The surface covered by this nanobody lay on HapK, a REDY-like protein from Actinomycetes, and took in helical segments, neighbouring strands and some loop. It offered a mixture of hydrophobic, polar and charged side chains.

The target sequence was: MAHRVFFLNKLREGVDPAAYEQWVRQTDYPMARGFPSIERYEVTKLDATLEGGPPAYHYLEVLEITSIDEYRETLATPEFRQLLDEWSQFVASTESIHGGIIE

The starting nanobody was: QVQLVESGGGLVQPGRSLRLSCAASGYTFVLPDPAWYRQAPGKQRELVASINSAGLTDYADSVKGRFTISRDNGKNTVYLQMNSLKPEDTAVYYCNVQYLGYWGQGTQVTVSS

Co-folded model of the target and the binder:
Amino acid sequence: MAHRVFFLNKLREGVDPAAYEQWVRQTDYPMARGFPSIERYEVTKLDATLEGGPPAYHYLEVLEITSIDEYRETLATPEFRQLLDEWSQFVASTESIHGGIIE
Amino acid sequence: QVQLVESGGGLVQPGRSLRLSCAASGYTFVLPDPAWYRQAPGKQRELVASINSAGLTDYADSVKGRFTISRDNGKNTVYLQMNSLKPEDTAVYYCNVQYLGYWGQGTQVTVSS
Repeated sequence: MAHRVFFLNKLREGVDPAAYEQWVRQTDYPMARGFPSIERYEVTKLDATLEGGPPAYHYLEVLEITSIDEYRETLATPEFRQLLDEWSQFVASTESIHGGIIE
Repeated sequence: QVQLVESGGGLVQPGRSLRLSCAASGYTFVLPDPAWYRQAPGKQRELVASINSAGLTDYADSVKGRFTISRDNGKNTVYLQMNSLKPEDTAVYYCNVQYLGYWGQGTQVTVSS
């Protein structure tokens, strides 16, 4: 069954968004997309509300995963922990939620 | 798999201090990004403080200068030192590991004269 995880992220004060985005392309995407439980992984820069105001979050991560149980096993691996340590140098806080796709 | 147990809550008078502890068990690595959240009755849970593996901290504006988050990696424990407590700090305090989504059961802090 197709399942998704969403993260709404705020970057740390003083972090250069271009540096984060380069890390996403060069490190985050290759590593995250290499885990068997992660079938798809995309990061979107949030530009504005539809009314043109500033967004409450800077980036949205969307993952398609094989299952929540398999994903949680991935989170426990040393390889993922290394990726998470790098991510936390850029991201100050996140809010997350997951659910099944309505097909 | 991972269990987070909070302790150190209680009933205290305004202006007093409490120190909360969160011990992680069933986890073989240093906690990546522990955080404290709180939830008052009828309100949404809010971030209070966080600390990452490099020691970078964030605080809610309402607690800056009064609360301090710290960690002891050797004990896999995170602390919240709460000074100059106000009635508005009354809430259930939860520890959490950010991104991984593990939550403790919470500890009650009540600030009342």

All structures and outcomes here came from computation, and none was measured by experiment. Residues are numbered sequentially along each chain, without an antibody numbering scheme. Every swap was made in the binder, starting from the running best.

## Step 1: position 53

The first swap was S to R at position 53, in CDR2, where the serine only grazed the target's helical D85. The predicted binding verdict was neutral, so the starting design stayed. The arginine lay against D85 and formed a salt bridge, but pairing opposite charges was not enough here.

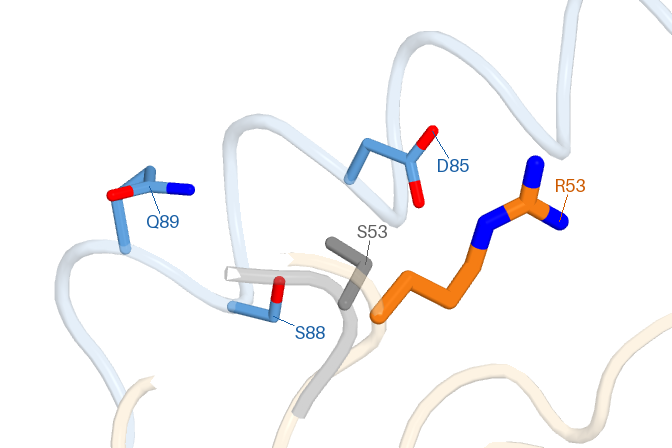
S to R at position 53 is shown near the target's D85, S88 and Q89, with the old side chain gray, the new one orange and target residues blue. Here and below, any dashes link polar atoms that lie close in one sampled model; the text follows the consensus of the predictions, so the two can differ.

## Step 2: position 99

Next came Y to K at position 99, in CDR3. The tyrosine rested against the target's F7, L75, F80, L84 and W87 and hydrogen-bonded to its E61. The model indicated improved binding, and the lysine was carried forward.

It kept those hydrophobic contacts except L75 and made a salt bridge with E61. Lysine probably suited this site because its carbon chain could lie along nonpolar walls while its charged tip reached the acid.

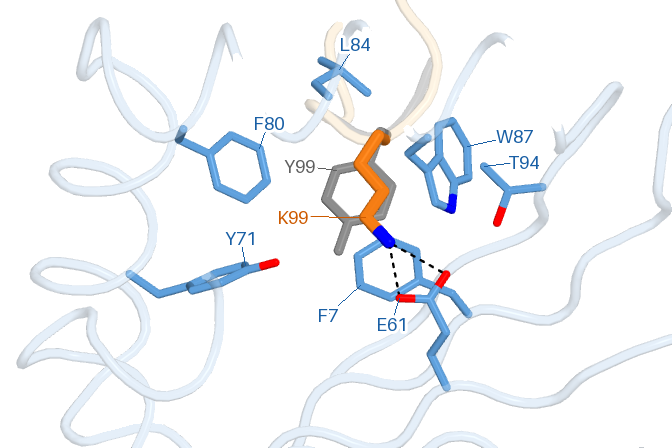
Y to K at position 99 is shown among the target's F7, E61, F80, L84 and W87.

## Step 3: positions 27, 33 and 52

This step combined Y to D at position 27, D to G at position 33 and N to D at position 52. In CDR1, Y27 brushed the target's R81 and D33 leaned on its S88. In CDR2, N52 sat against S88 and hydrogen-bonded to its backbone and side chain.

All told, the variant was predicted to bind more weakly, and it was dropped. It could not be placed reliably on the target, and this step alone could not single out a swap.

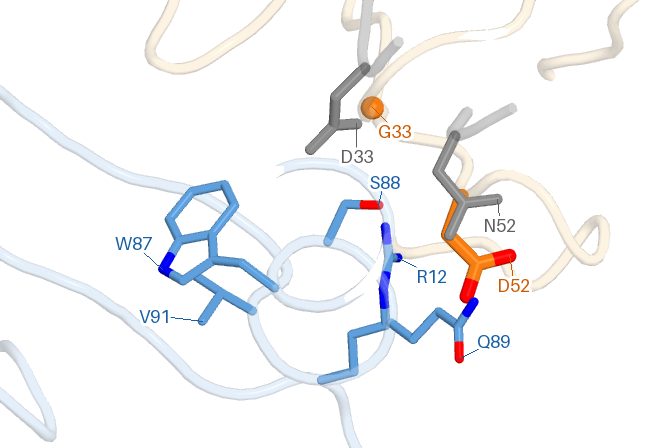
N to D at position 52 and D to G at position 33 are shown near the target's R12, W87, S88 and Q89.

## Step 4: position 52

N to D at position 52 was then made alone, replacing the amide that bonded to the target's S88. The variant was expected to bind far less strongly than the running best and was discarded.

Again no trustworthy pose emerged. Aspartate has nearly the shape of asparagine, but it is charged and cannot donate a hydrogen bond to a backbone carbonyl, which may explain the loss.

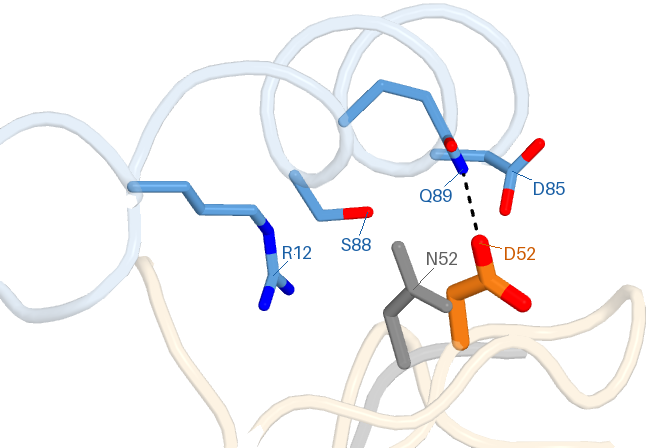
N to D at position 52 is shown near the target's R12, D85, S88 and Q89.

## Step 5: position 29

The swap was F to Y at position 29, in CDR1, where the ring lightly touched the target's A76, P78 and R81. The computed verdict on binding was neutral, and the swap was set aside. The tyrosine settled against P78 and R81, and the binder's D33 gained a salt bridge to the target's R12, without evident benefit.

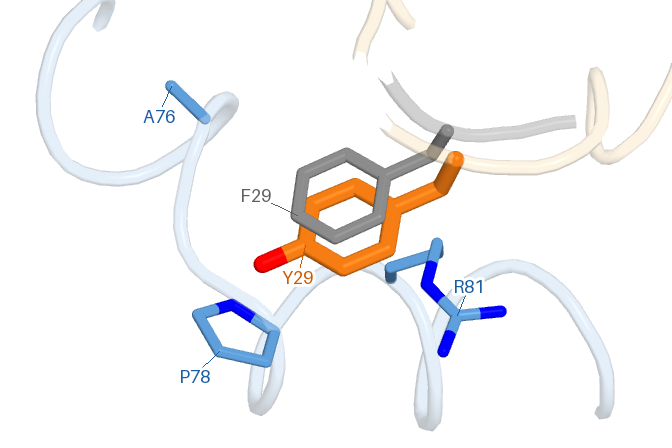
F to Y at position 29 is shown beside the target's A76, P78 and R81.

## Step 6: positions 29 and 58

F to Y at position 29 was now paired with D to S at position 58, in CDR2. The phenylalanine skimmed the target's A76, P78 and R81, and the aspartate rested on its A92. The model predicted improved binding, and both swaps were kept.

Y29 only grazed the target's R81, while S58 and the backbone of the binder's T57 hydrogen-bonded to the target's R12. Since the tyrosine alone had been neutral, the serine probably made the difference, perhaps by removing a negative charge near the target's E13.

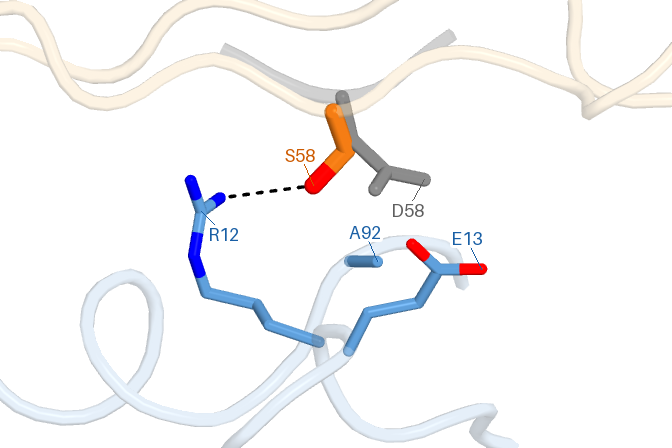
D to S at position 58 is shown near the target's R12, E13 and A92.

## Step 7: position 28

T to P at position 28 replaced a CDR1 residue with no consistent target contact. Overall, this variant was modelled as binding more strongly and became the running best.

The proline hardly reached the target's A76, but the neighbouring Y29 now hydrogen-bonded to the A76 backbone and lay against the target's P78. The binder's Q98 also met the target's W87, although K99 lost contact with F80. Proline restricts the backbone, so it may have held the loop in a useful shape.

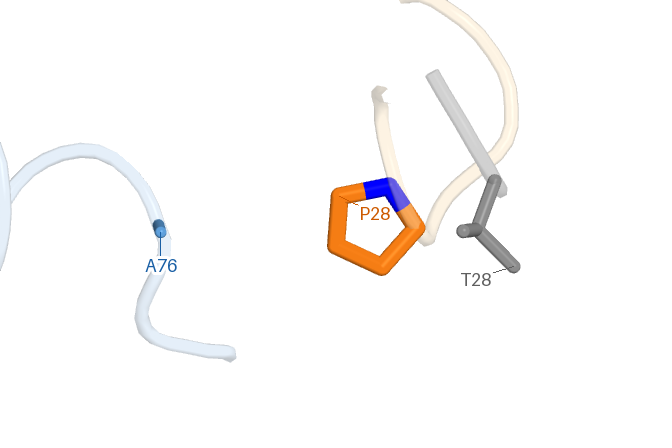
T to P at position 28 is shown beside the target's A76.

## Step 8: position 58

S to G at position 58 removed the hydroxyl that bonded to the target's R12. In the model, the variant bound less strongly than the running best, so serine stayed.

Glycine barely reached R12, and the backbone bond from the binder's T57 to R12 disappeared too. Having no side chain may have both cost contact and loosened this stretch.

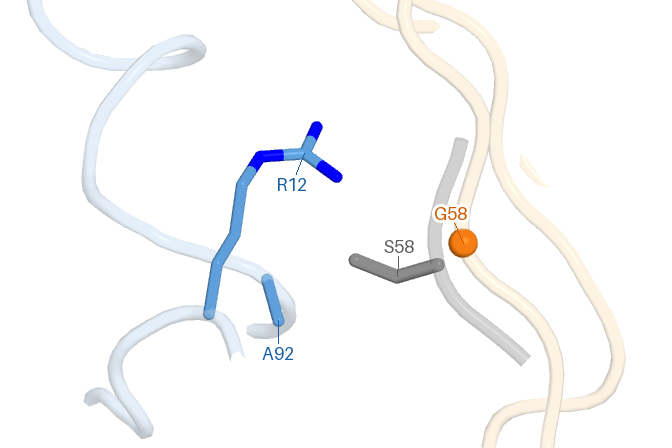
S to G at position 58 is shown near the target's R12 and A92.

## Step 9: position 58

The same serine, bonded to the target's R12, was changed by S to Q at position 58. The predicted verdict was neutral, and serine was retained.

Glutamine rested on the target's A92 instead, so the serine's own hydrogen bond appeared dispensable. With aspartate and glycine both faring less well, the position seemed to prefer an uncharged polar side chain.

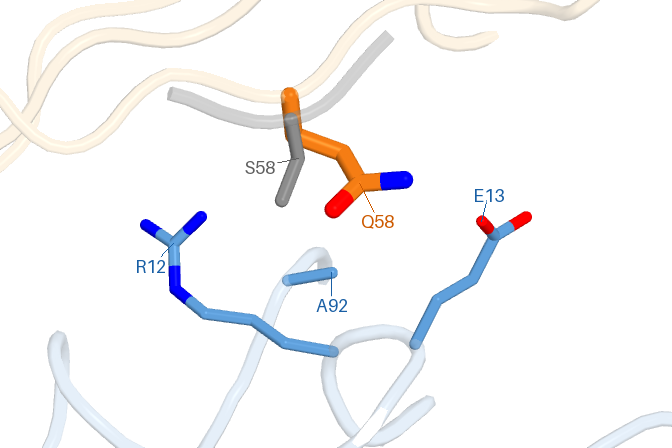
S to Q at position 58 is shown near the target's R12, E13 and A92.

## Step 10: position 52

N to L at position 52 replaced the asparagine that lay against the target's S88 and hydrogen-bonded to it. The model pointed to severely impaired binding, and the swap was rejected.

No reliable complex was found. Leucine is similar in size and uncharged, so aspartate's charge was unlikely to be the whole story. Both replacements lacked the amide's ability to donate a hydrogen bond.

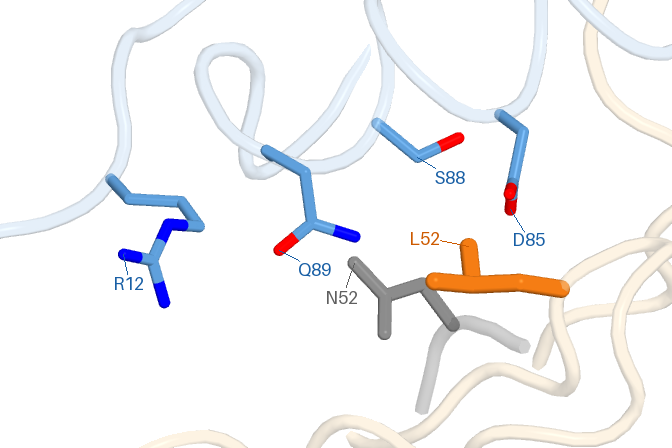
N to L at position 52 is shown near the target's R12, D85, S88 and Q89.

## Step 11: positions 53, 58 and 99

This step joined S to R at position 53, S to D at position 58 and K to Y at position 99. S53 by now hydrogen-bonded to the target's D85, and S58 to its R12. K99 touched the target's F7, L84 and W87 and paired with its E61.

Taken together, the swaps were predicted to weaken binding greatly and were abandoned. The pose was too uncertain to interpret. Undoing the earlier gains at positions 58 and 99 was a plausible cause, though no swap was isolated.

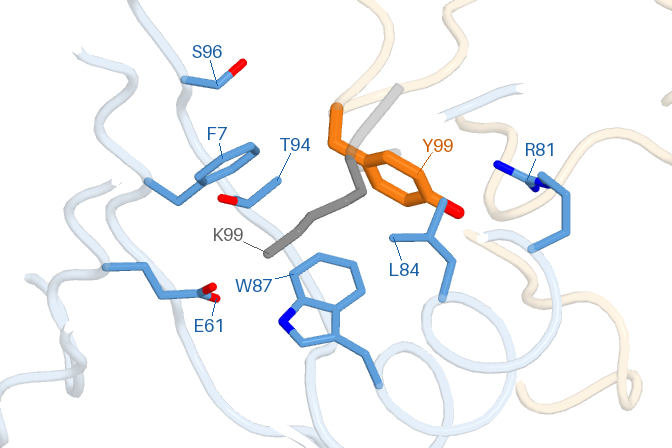
K to Y at position 99 is shown among the target's F7, E61, L84 and W87.

## Step 12: positions 29 and 56

Y to W at position 29 came with L to D at position 56, in CDR2. The tyrosine bonded to the target's A76 backbone and touched its T77, P78 and R81, while the leucine lay on its R12. The variant was expected to bind about as strongly as the running best and was not adopted.

Tryptophan spread over the same target residues without the hydrogen bond, and aspartate only brushed the target's R12 and Q89. Either both positions were tolerant or the effects cancelled.

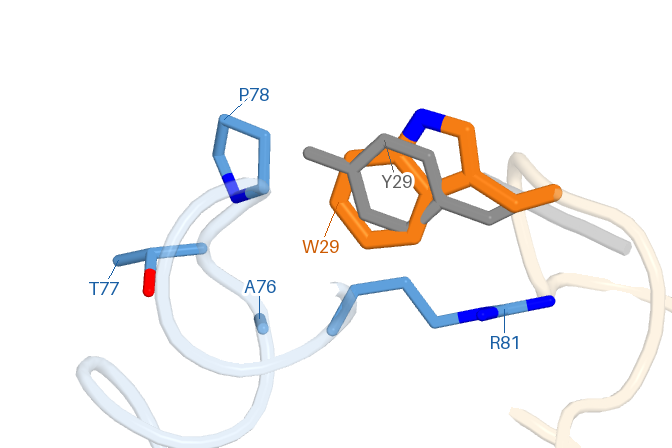
Y to W at position 29 is shown beside the target's A76, T77, P78 and R81.

## Step 13: position 53

S to K at position 53 replaced the serine that hydrogen-bonded to the target's D85. The computed binding verdict was favorable, and the lysine was kept.

It lay against D85 and formed a salt bridge. The binder's D33 paired with the target's R12 and K99 regained F80, while Y29 and V30 lost hydrogen bonds to the target. Charge pairing probably helped, yet arginine had made the same bridge in step 1 without a gain. The contacts did not reveal whether the side chain or the changed background mattered.

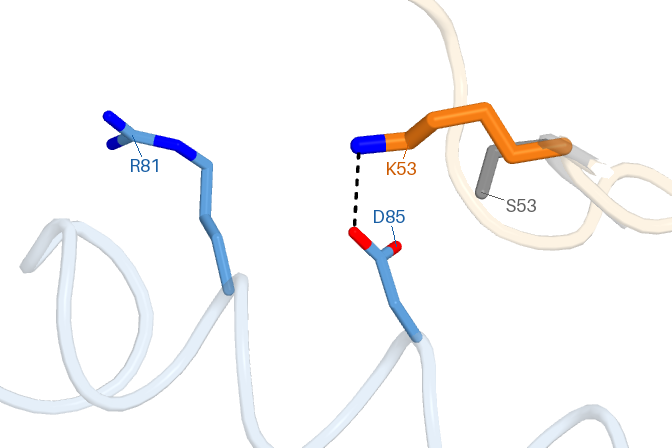
S to K at position 53 is shown near the target's R81 and D85.

## Step 14: position 31

L to G at position 31 altered a CDR1 residue that had no lasting contact with the target. The model indicated greatly impaired binding, so leucine stayed.

Glycine made no contact either. The binder's Y27 met the target's R81 and K99 lost F80, which hardly explained so large a drop. The leucine may have supported the loop from within the nanobody.

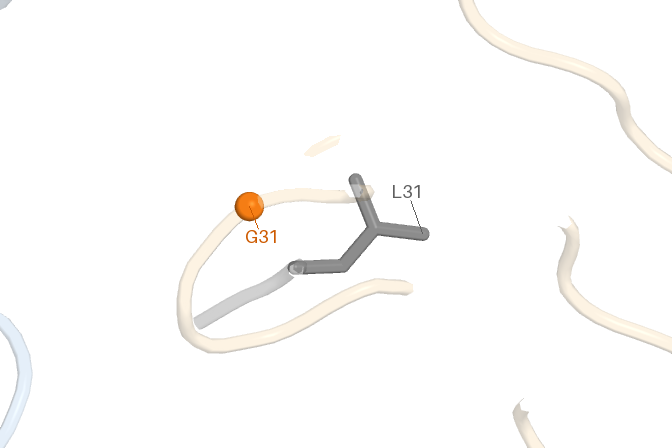
L to G at position 31 is shown with no target residue close enough to be drawn.

## Step 15: position 56

The swap was L to M at position 56, where leucine rested on the target's R12 and Q89. On balance, the variant was predicted to bind no differently, and leucine was retained. Methionine, another medium-sized nonpolar residue, covered the same spot, although the binder's D33 lost its salt bridge to R12.

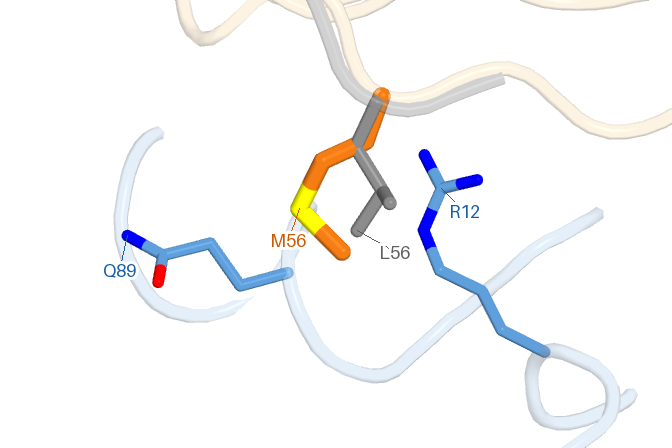
L to M at position 56 is shown beside the target's R12 and Q89.

## Step 16: position 54

A to D at position 54 changed a CDR2 residue that stood clear of the target. The variant appeared in the model to bind about as strongly as the running best, so it was not taken up. Aspartate hydrogen-bonded to the target's Q89, but such a bond may have done little more than replace one with water.

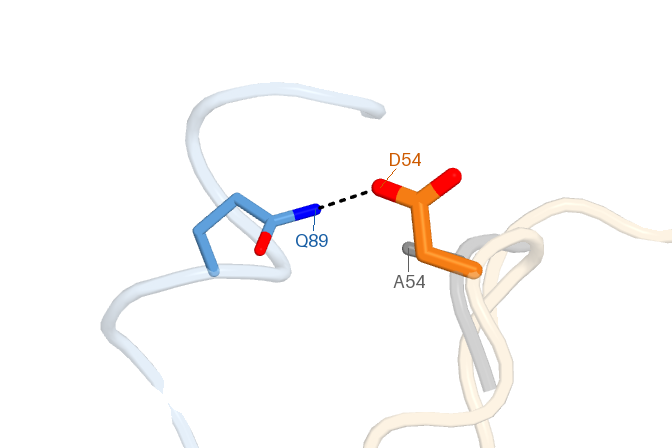
A to D at position 54 is shown beside the target's Q89.

## Step 17: positions 33, 34 and 54

Here D to L at position 33 and P to V at position 34, both in CDR1, accompanied A to D at position 54. D33 paired with the target's R12 and touched its S88, while P34 and A54 made no steady contact. The predicted binding verdict was favorable, and all three swaps were carried forward.

L33 lay against the target's W87 and S88, V34 stayed out of contact, and D54 bonded to the target's Q89. The binder's framework Y37 reached the target's E95 and its Q98 reached T94, while S58 let go of R12 and A92.

D54 alone had been neutral, which pointed toward the CDR1 pair. Nonpolar contact with W87 and a reshaped backbone were both plausible reasons, and they could not be separated.

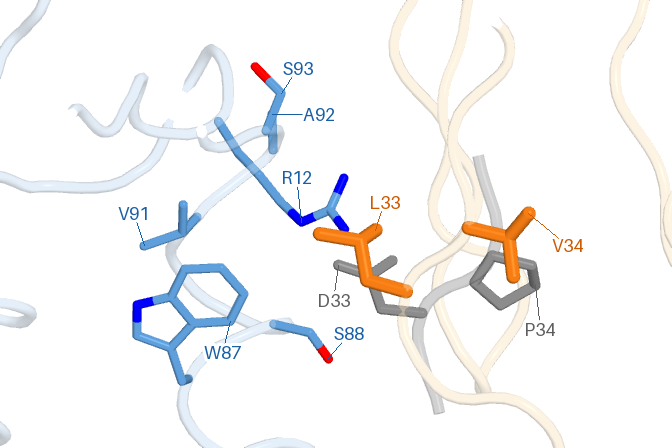
D to L at position 33 and P to V at position 34 are shown near the target's R12, W87, S88 and A92.

## Step 18: positions 52 and 56

N to D at position 52 was combined with L to F at position 56. The asparagine bonded to the target's S88 backbone, and the leucine covered its R12 and Q89. The model predicted badly impaired binding, and neither swap was kept.

D52 made a salt bridge with R12 in place of the S88 bond, F56 scarcely touched R12, and the binder's D54 lost its bond to Q89. Given step 4, the aspartate was the likelier cause, despite its new salt bridge.

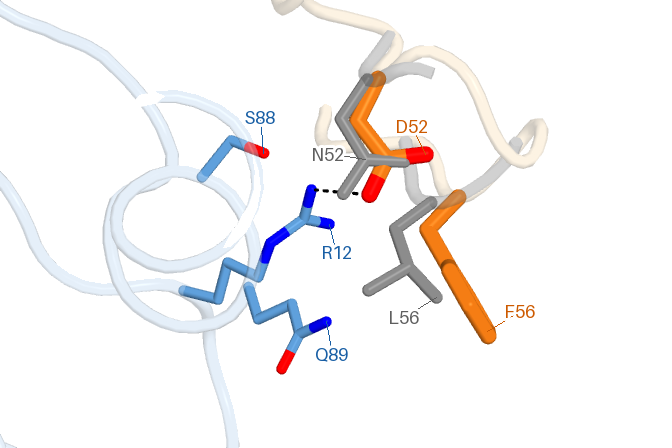
N to D at position 52 and L to F at position 56 are shown near the target's R12, S88 and Q89.

## Step 19: position 100

L to I at position 100 changed a CDR3 residue lying against the target's L75 and L84. Altogether, the variant was modelled as binding no differently, and leucine stayed. Isoleucine kept L84 but lost L75, suggesting that this particular L75 contact contributed little.

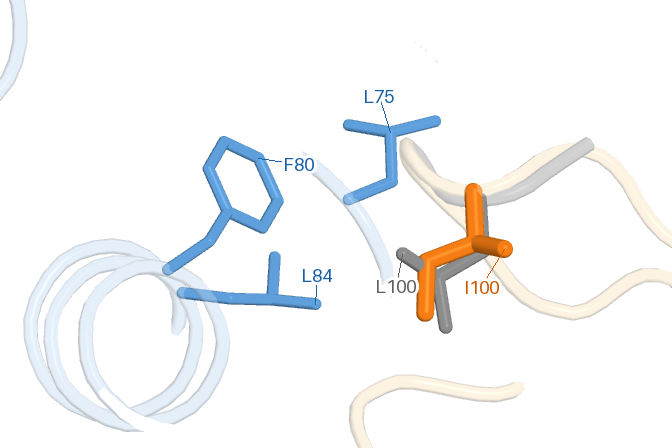
L to I at position 100 is shown near the target's L75, F80 and L84.

## What the predictions favor

The best design overall came from step 17. It was predicted to bind far better than the start, with a confidently modelled interface, and carried the new residues P28, Y29, L33, V34, K53, D54, S58 and K99.

Its sequence was: QVQLVESGGGLVQPGRSLRLSCAASGYPYVLPLVAWYRQAPGKQRELVASINKDGLTSYADSVKGRFTISRDNGKNTVYLQMNSLKPEDTAVYYCNVQKLGYWGQGTQVTVSS

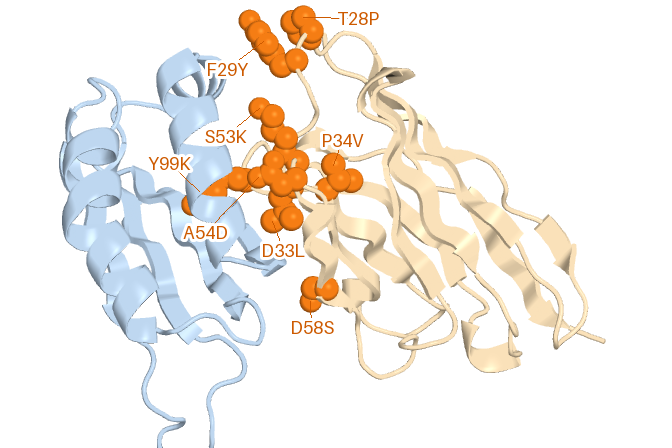
The whole final complex is shown with the target pale blue, the binder pale orange and the side chains that differ from the start as orange spheres.

The predictions favored a binder that covered the target's hydrophobic patch while satisfying the polar groups around it. Lysine at binder position 99 reached past the target's F7, F80, L84 and W87 to E61, with the binder's nonpolar P32, L33 and L100 covering nearby surface. Asparagine at position 52 bonded to the target's S88 backbone, and lysine at position 53 paired with its D85. The binder's Y37, S50 and Q98 bonded to the target's strand backbone at A92 and T94, and its R45 and K64 paired with the target's E95 and E13, though none of these was varied.

Away from the main contacts, the predictions favored proline at position 28 and leucine at 31, probably for loop shape. Position 58 did best with an uncharged polar residue, while 29, 54, 56 and 100 tolerated some change. The clearest things to avoid were replacing the binder's N52, putting glycine at position 31 or 58, and assuming that an extra salt bridge or hydrogen bond would by itself improve predicted binding.